The target is an IreB family regulatory phosphoprotein from Bacillota.

Target sequence: MPSSPNETRRFPLVRDQLRAAAIRRSFQLAYEALREKGYEPIDQLIGYLMSGDPAYVTSHRGARSAMRQFARDELIEELLRYYFEGEA

Starting nanobody, numbered sequentially along the chain: QVQLVETGGGLVQPGGSLRLSCTASGFSLKDYILTWYRQAPGKQRELVAVIYPGGDSTNYTDSVRGRFTISRDNTKNMVYLQMNSLKPEDTAVYYCNVFGNSSWGQGTQVTVSS

This is the structural model for those sequences.
């Protein structure tokens, strides 16, 4: 809990490099599988991340299962780290 | 119910080899990223090996890279860890799992000692 009403809450982050790499690999699989099925992959991935509805990700090549192995906040964390920190 | 049963642990001398097995029940491993973890006494459980679905691509922590090999047999619903060139620091209880599963098996003890 925050120590005062105006203090920014800390989000506790735990990062493992092998887990992060697995998340990145799952994004790549989902992107490729969606493209092969004729979808716009970024649109569908945004749909999944914003809604939590796995139907936005194709079951083709196991992409849906791979993305569902991780909580959406873990997926978003890895995207943010990749954008700001590169591969870490 | 998802259950993971690890076997194949034992006592080995430094430089020796051991093959761990993990049988999954209650779900098919085919489309999942499979993992091996280890936990030494007094330490946090650490992820040491990952195998991806499909093409059997793998990844490892630096401390085991080149010595350990993770593999899978989807027809038997099993994952394996071949451990070569074992060192005393590899002594731990070894667990298999899949990402997203908070339930753990009993693990299998590996002890590397002369």
């Amino acid at each position: 809990m925050p120590s005062s009403p105006n203090e920014t809450r800390r989000f506790p982050l735990v990062r493992d490099q092998l887990r992060a790499a697995a998340i990145r690999r799952s994004f790549q699989l989902a992107y490729e599988a969606l493209r092969e099925k004729g979808y716009e992959p970024i649109d569908q991935l945004i749909g999944y991340l914003m809604s939590g509805d796995p139907a936005y990700v194709t079951s083709h090549r196991g992409a849906r299962s791979a993305m569902r192995q991780f909580a959406r906040d873990e997926l978003i964390e890895e995207l943010l780290r990749y954008y700001f920190e590169g591969e870490a | 119910q998802v259950q993971l049963v690890e076997t194949g642990g034992g006592l080995v001398q430094p430089g020796g080899s051991l093959r761990l097995s993990c049988t999954a029940s209650g779900f098919s491993l085919k489309d999942y990223i499979l993992t091996w973890y280890r936990q030494a006494p007094g330490k946090q459980r650490e992820l040491v090996a990952v195998i991806y679905p499909g093409g059997d691509s793998t990844n490892y922590t630096d401390s085991v890279r080149g010595r350990f090999t993770i593999s899978r047999d989807n027809t038997k619903n099993m994952v394996y860890l071949q451990m070569n060139s074992l060192k005393p620091e590899d002594t731990a209880v070894y667990y298999c799992n899949v990402f997203g599963n908070s339930s753990w098996g009993q693990g299998t003890q590996v002890t590397v000692s002369s």

All structures and effects on binding here were computed, and none were measured.

G100S was predicted to make the nanobody bind worse. Gly100, in CDR3, formed a backbone-to-backbone hydrogen bond with the target's Gln69. Serine kept that bond and added packing against Gln69, but the neighbouring binder residue, Phe99, lost its own backbone hydrogen bond to Gln69. Giving up glycine's flexibility may have nudged the loop out of position. The starting design remained the parent, the design each new substitution was made on and compared with.

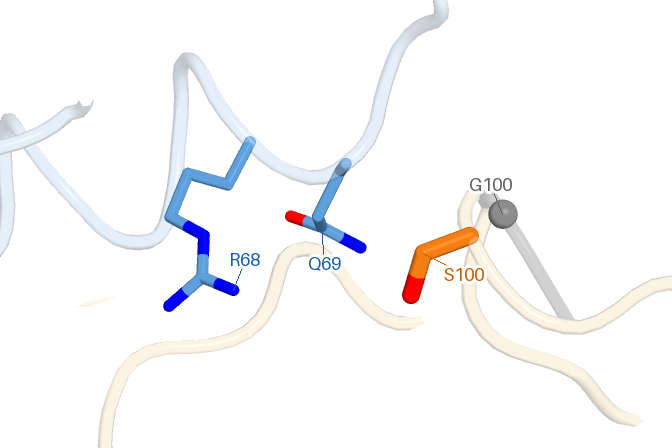
G100S beside target Arg68 and Gln69, with the old side chain in gray, the new one in orange and target residues in blue. In every panel, a dashed line is a polar contact in that particular model; the text goes by what most predictions agree on, which may be fewer bonds.

Honestly, the Y32V mutant looked like a wash in the prediction. Tyr32 in CDR1 rested against the target's Gln69, and the smaller valine did too. That contact apparently needed neither the ring nor the hydroxyl, but with nothing gained, the parent kept its tyrosine.

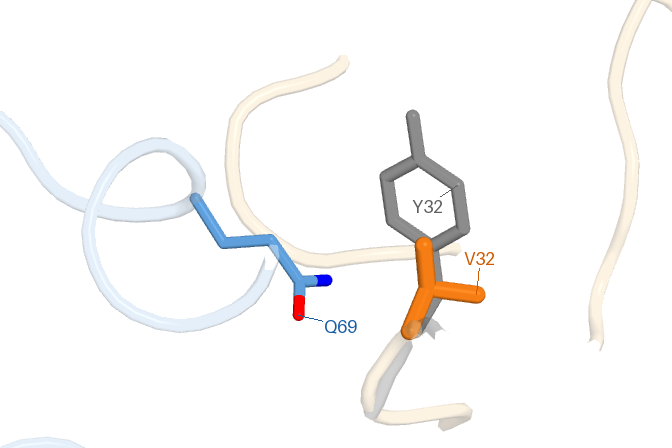
Y32V with target Gln69.

The F99V variant was dropped, with far worse predicted binding. In the parent, CDR3's Phe99 lay against Arg19, Ala22, Gln69 and Phe70, bridging two separate stretches of the target chain. With valine, the complex could not be modelled reliably. A short, branched side chain probably could not span that patch.

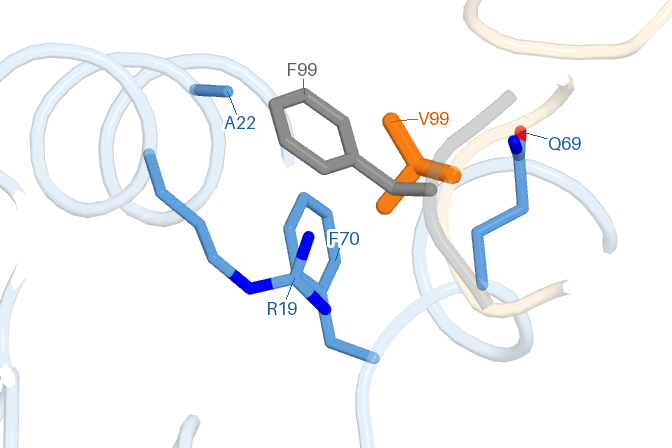
F99V among target Arg19, Ala22, Gln69 and Phe70.

The thing to know about Y52R is that it greatly weakened the modelled interaction. Tyr52 in CDR2 sat against Ala22 and Arg25 on a target helix. The arginine version had no trustworthy placement, so there were no new contacts to read. Bringing a long, positively charged side chain up to the target's Arg25 is a plausible cause.

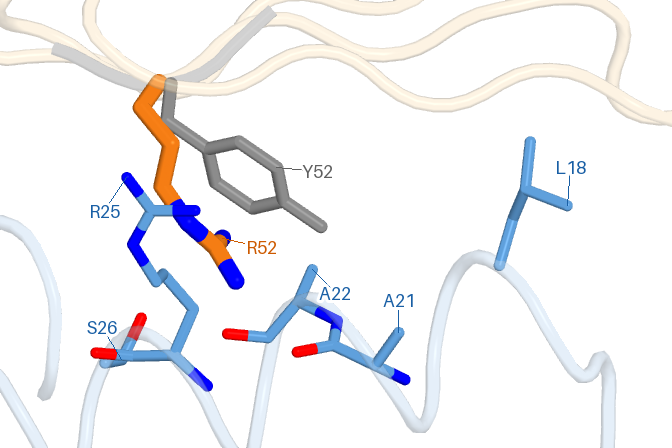
Y52R laid onto the parent's pose, near target Ala22, Arg25 and Ser26.

Predicted affinity after F99Q stood far below the parent's, and the binding geometry became uncertain. Glutamine reaches further than valine, but it offers a polar amide where the binder's ring had met the target's Ala22 and Phe70. That was likely a poor trade on a largely nonpolar patch.

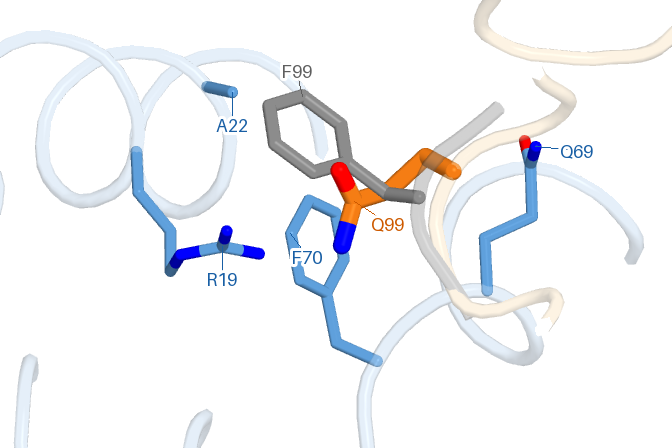
F99Q with target Arg19, Ala22, Gln69 and Phe70.

Y52W made the nanobody a much worse binder by computation. Tryptophan kept the aromatic character that tyrosine had presented to the target's Ala22 and Arg25, yet no convincing complex emerged. Its double ring may have been too bulky for the space along the helix.

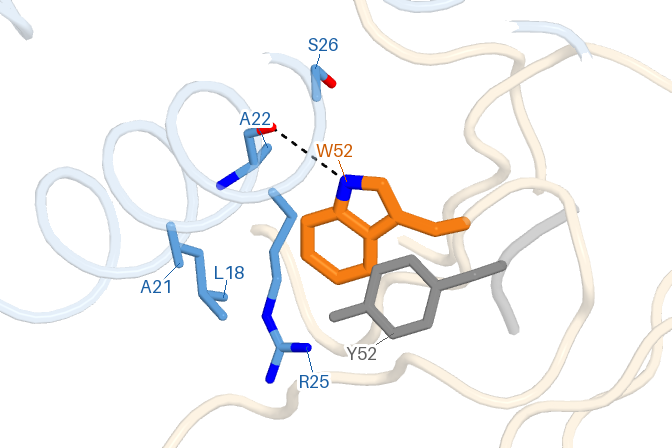
Y52W near target Leu18, Ala22, Arg25 and Ser26.

The I33V mutant looked like a big step backward in the modelling. Ile33 in CDR1 touched the target's Gln69 and Phe70 and hydrogen-bonded to Gln69 through its backbone. Valine is only one carbon smaller, but the docking became unreliable. I would infer that isoleucine's full shape mattered here, perhaps for reaching Phe70.

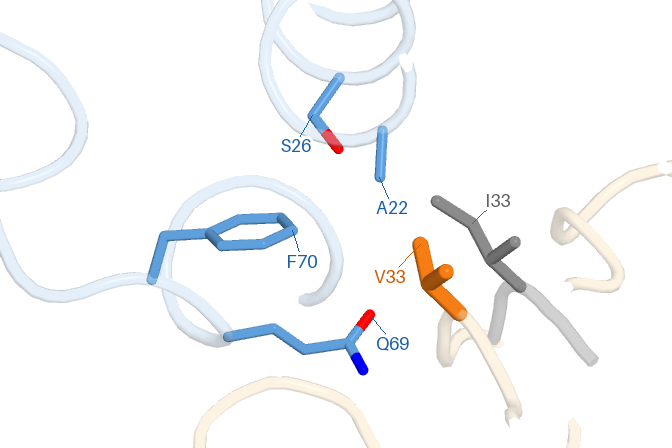
I33V with target Ala22, Ser26, Gln69 and Phe70.

The F99L variant was discarded, as it was expected to bind far worse. Leucine is a common hydrophobic stand-in for phenylalanine, but it yielded no dependable structure of the complex. Hydrophobicity alone seemed insufficient, and the flat ring may be what fits between the target's Arg19 and Phe70.

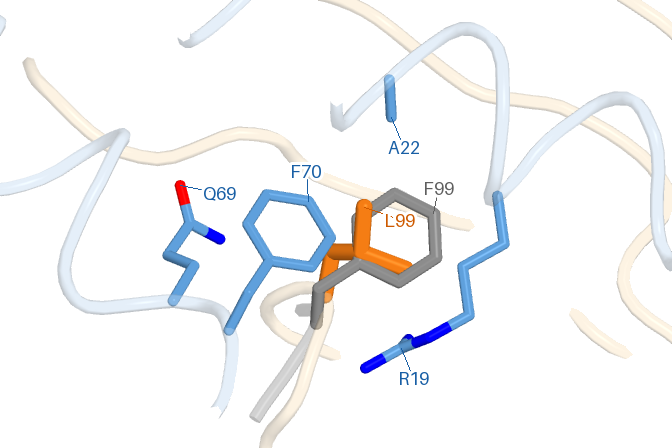
F99L among target Arg19, Ala22, Gln69 and Phe70.

F99W sharply weakened the predicted interaction. Tryptophan supplied a flat aromatic face, as the binder's Phe99 had, but the nanobody no longer settled clearly onto the target. The larger ring probably overfilled the space bounded by the target's Arg19, Ala22, Gln69 and Phe70.

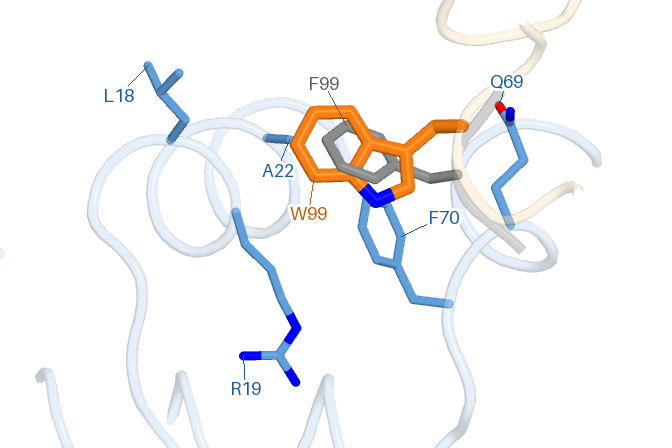
F99W with target Leu18, Arg19, Ala22, Gln69 and Phe70.

Computed affinity after F99Y fell far below the parent's. The only addition was a hydroxyl on the ring tip, and that was enough to leave the binding mode in doubt. The tip may sit where there is no spare room, or no partner for a polar group.

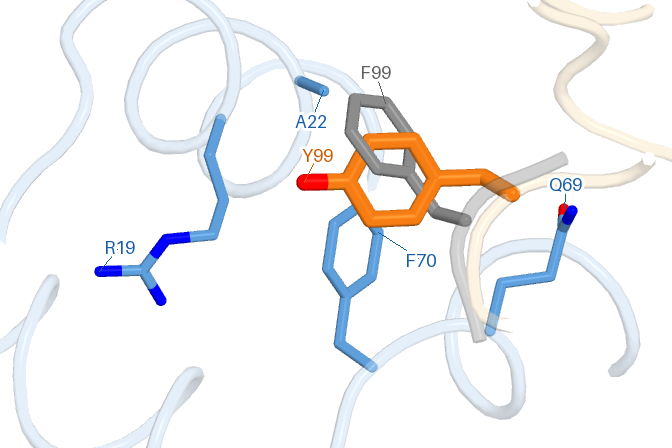
F99Y beside target Arg19, Ala22, Gln69 and Phe70.

F99G was predicted to make binding much worse, again without a credible complex. Glycine removed the side chain that had contacted the target's Arg19, Ala22, Gln69 and Phe70. It can still make a backbone hydrogen bond in principle, so that capacity alone seemed unable to hold the loop in place.

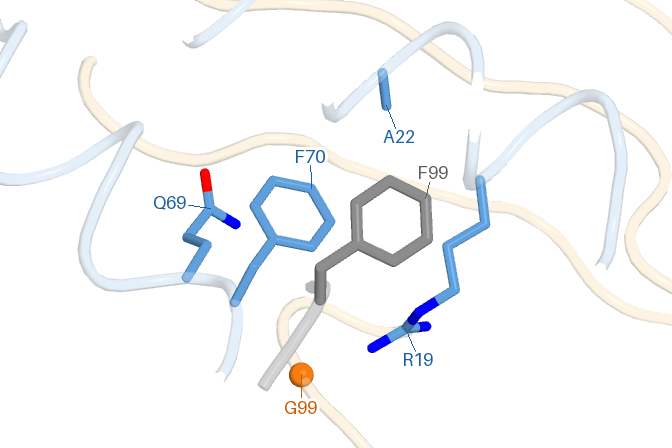
F99G laid onto the parent's pose, with target Arg19, Ala22, Gln69 and Phe70.

The Y52Q mutant looked like an improvement in the prediction. Where tyrosine had leaned on the target's Ala22 and Arg25, glutamine kept the Arg25 contact and hydrogen-bonded to the backbone of Ala22. Elsewhere, binder Tyr32 picked up target Ser65, binder Ile33 picked up Ala66, and binder Pro53 reached Leu29, while the backbone bond from binder Gly100 to Gln69 disappeared. A slimmer, uncharged side chain may have let CDR1 and CDR2 settle closer to the target. This design became the parent.

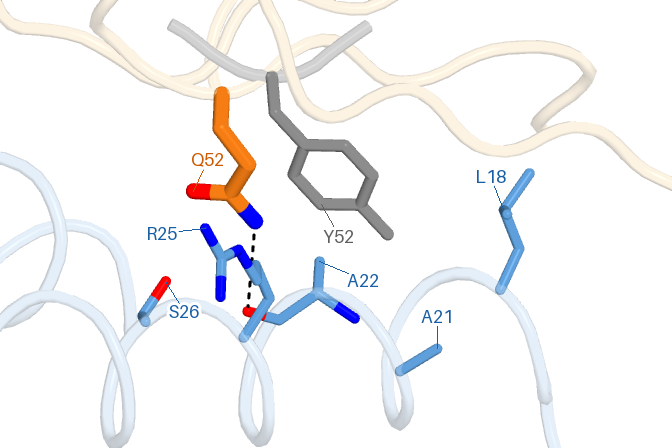
Y52Q near target Ala21, Ala22, Arg25 and Ser26.

The Q52F variant was a keeper, predicted to bind better than the glutamine parent. Phenylalanine gave up the hydrogen bond to the target's Ala22 and instead lay across Ala22, Arg25 and Ser26, while binder Pro53 lost touch with Leu29. Neither lost contact was evidently essential. A plain ring can cover an alanine methyl and the hydrocarbon stem of an arginine. Since both glutamine and phenylalanine beat tyrosine, while tryptophan and arginine fared badly, the site seemed to favor a neutral side chain shorter than tyrosine. Phe52 was carried forward.

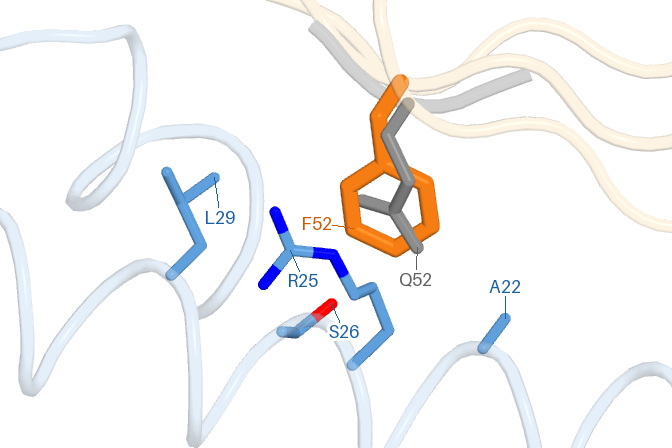
Q52F with target Ala22, Arg25, Ser26 and Leu29.

The thing to know about I33M is that it severely weakened the computed interaction. In the Phe52 parent, binder Ile33 nestled against the target's Ala66, Gln69 and Phe70 and kept its backbone bond to Gln69. Methionine, similar in volume but unbranched and flexible, gave no well-defined complex. Together with the valine result, this suggested that both length and branching mattered.

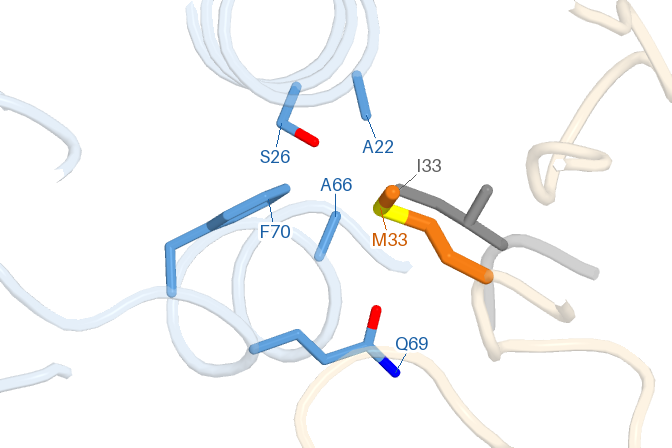
I33M among target Ala22, Ala66, Gln69 and Phe70.

Predicted affinity after V50Y stood about level with the parent's. Val50 in CDR2 touched the target's Leu18, and tyrosine kept that contact while extending to Ala22. There was apparently room for a larger side chain, but the extra contact brought no clear benefit, so valine stayed.

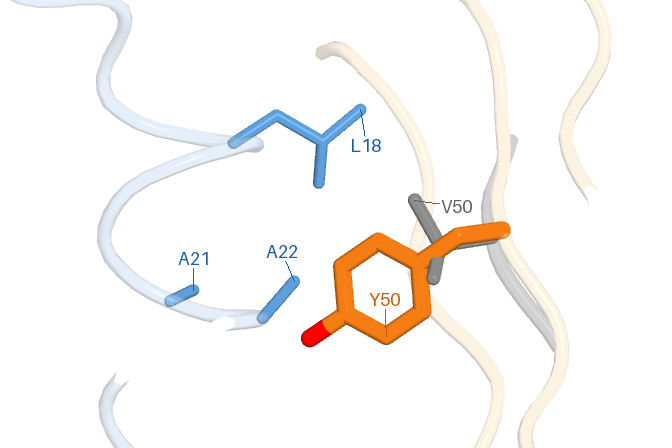
V50Y with target Leu18, Ala21 and Ala22.

V50P made the nanobody bind far worse in the model. Proline still touched the target's Leu18, and binder Asp56 even gained a salt bridge with Arg25. However, binder Ser57 lost its hydrogen bond to Arg25, and binder Tyr32 came away from Ser65. Proline lacks a backbone NH and suits beta strands poorly, so it may have distorted the base of CDR2. The design was set aside despite the salt bridge.

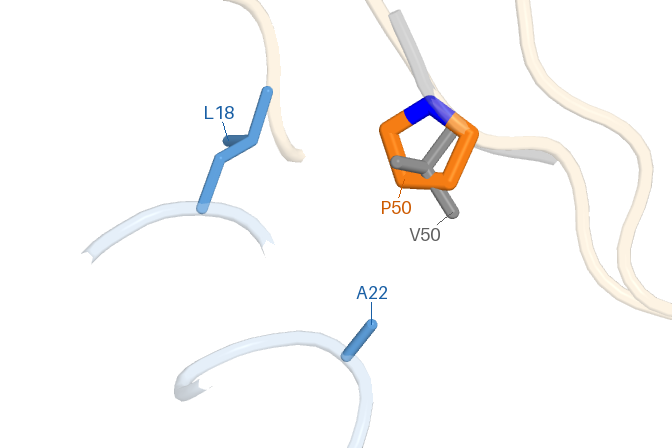
V50P beside target Leu18 and Ala22.

Honestly, F99W on the Phe52 parent looked like another large step backward in predicted binding. Binder Phe99 had still been contacting the target's Arg19, Ala22, Gln69 and Phe70, and tryptophan once more left the arrangement unresolved. The change at position 52 had apparently made this spot no more tolerant of bulk.

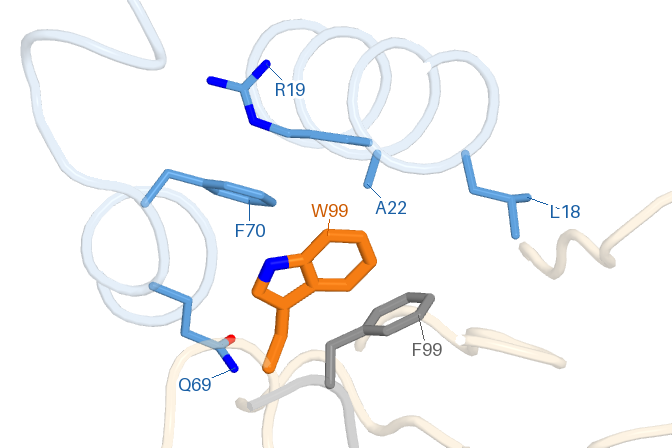
F99W on the Phe52 parent, with target Leu18, Arg19, Ala22, Gln69 and Phe70.

The best design overall was the Phe52 parent. It differed from the start only by Y52F, reached by way of glutamine, and it had a confidently modelled interface and far better predicted binding.

Final sequence: QVQLVETGGGLVQPGGSLRLSCTASGFSLKDYILTWYRQAPGKQRELVAVIFPGGDSTNYTDSVRGRFTISRDNTKNMVYLQMNSLKPEDTAVYYCNVFGNSSWGQGTQVTVSS

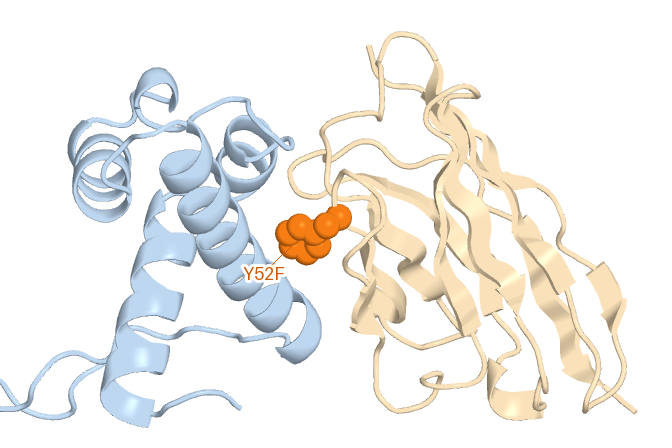
The whole final complex, with the target in pale blue, the binder in pale orange and the substituted Phe52 side chain as orange spheres.

For this target, the predictions favor closely fitted nonpolar side chains at three binder positions. Position 99 wants phenylalanine against the target's Arg19, Ala22, Gln69 and Phe70. Position 33 wants isoleucine against Ala66, Gln69 and Phe70. Both also hydrogen-bond to Gln69 through their backbones. Position 52 does best with phenylalanine along Ala22, Arg25 and Ser26, with glutamine the runner-up.

Around that core, the models favor keeping the binder's Gly100 and the hydrogen bond from its Ser57 to the target's Arg25. Binder Leu47, Val50 and Asn59 cover target Leu18, though only position 50 of these was varied. It accepted valine or tyrosine, as did position 32 on the starting design.

The predictions argue against replacing Phe99 or Ile33, even conservatively, and against arginine or tryptophan at 52, proline at 50 and serine at 100. They favor getting the shape right over adding contacts: an extra contact or salt bridge did not ensure better modelled binding, while the net removal of one hydroxyl at position 52 gave a large predicted gain.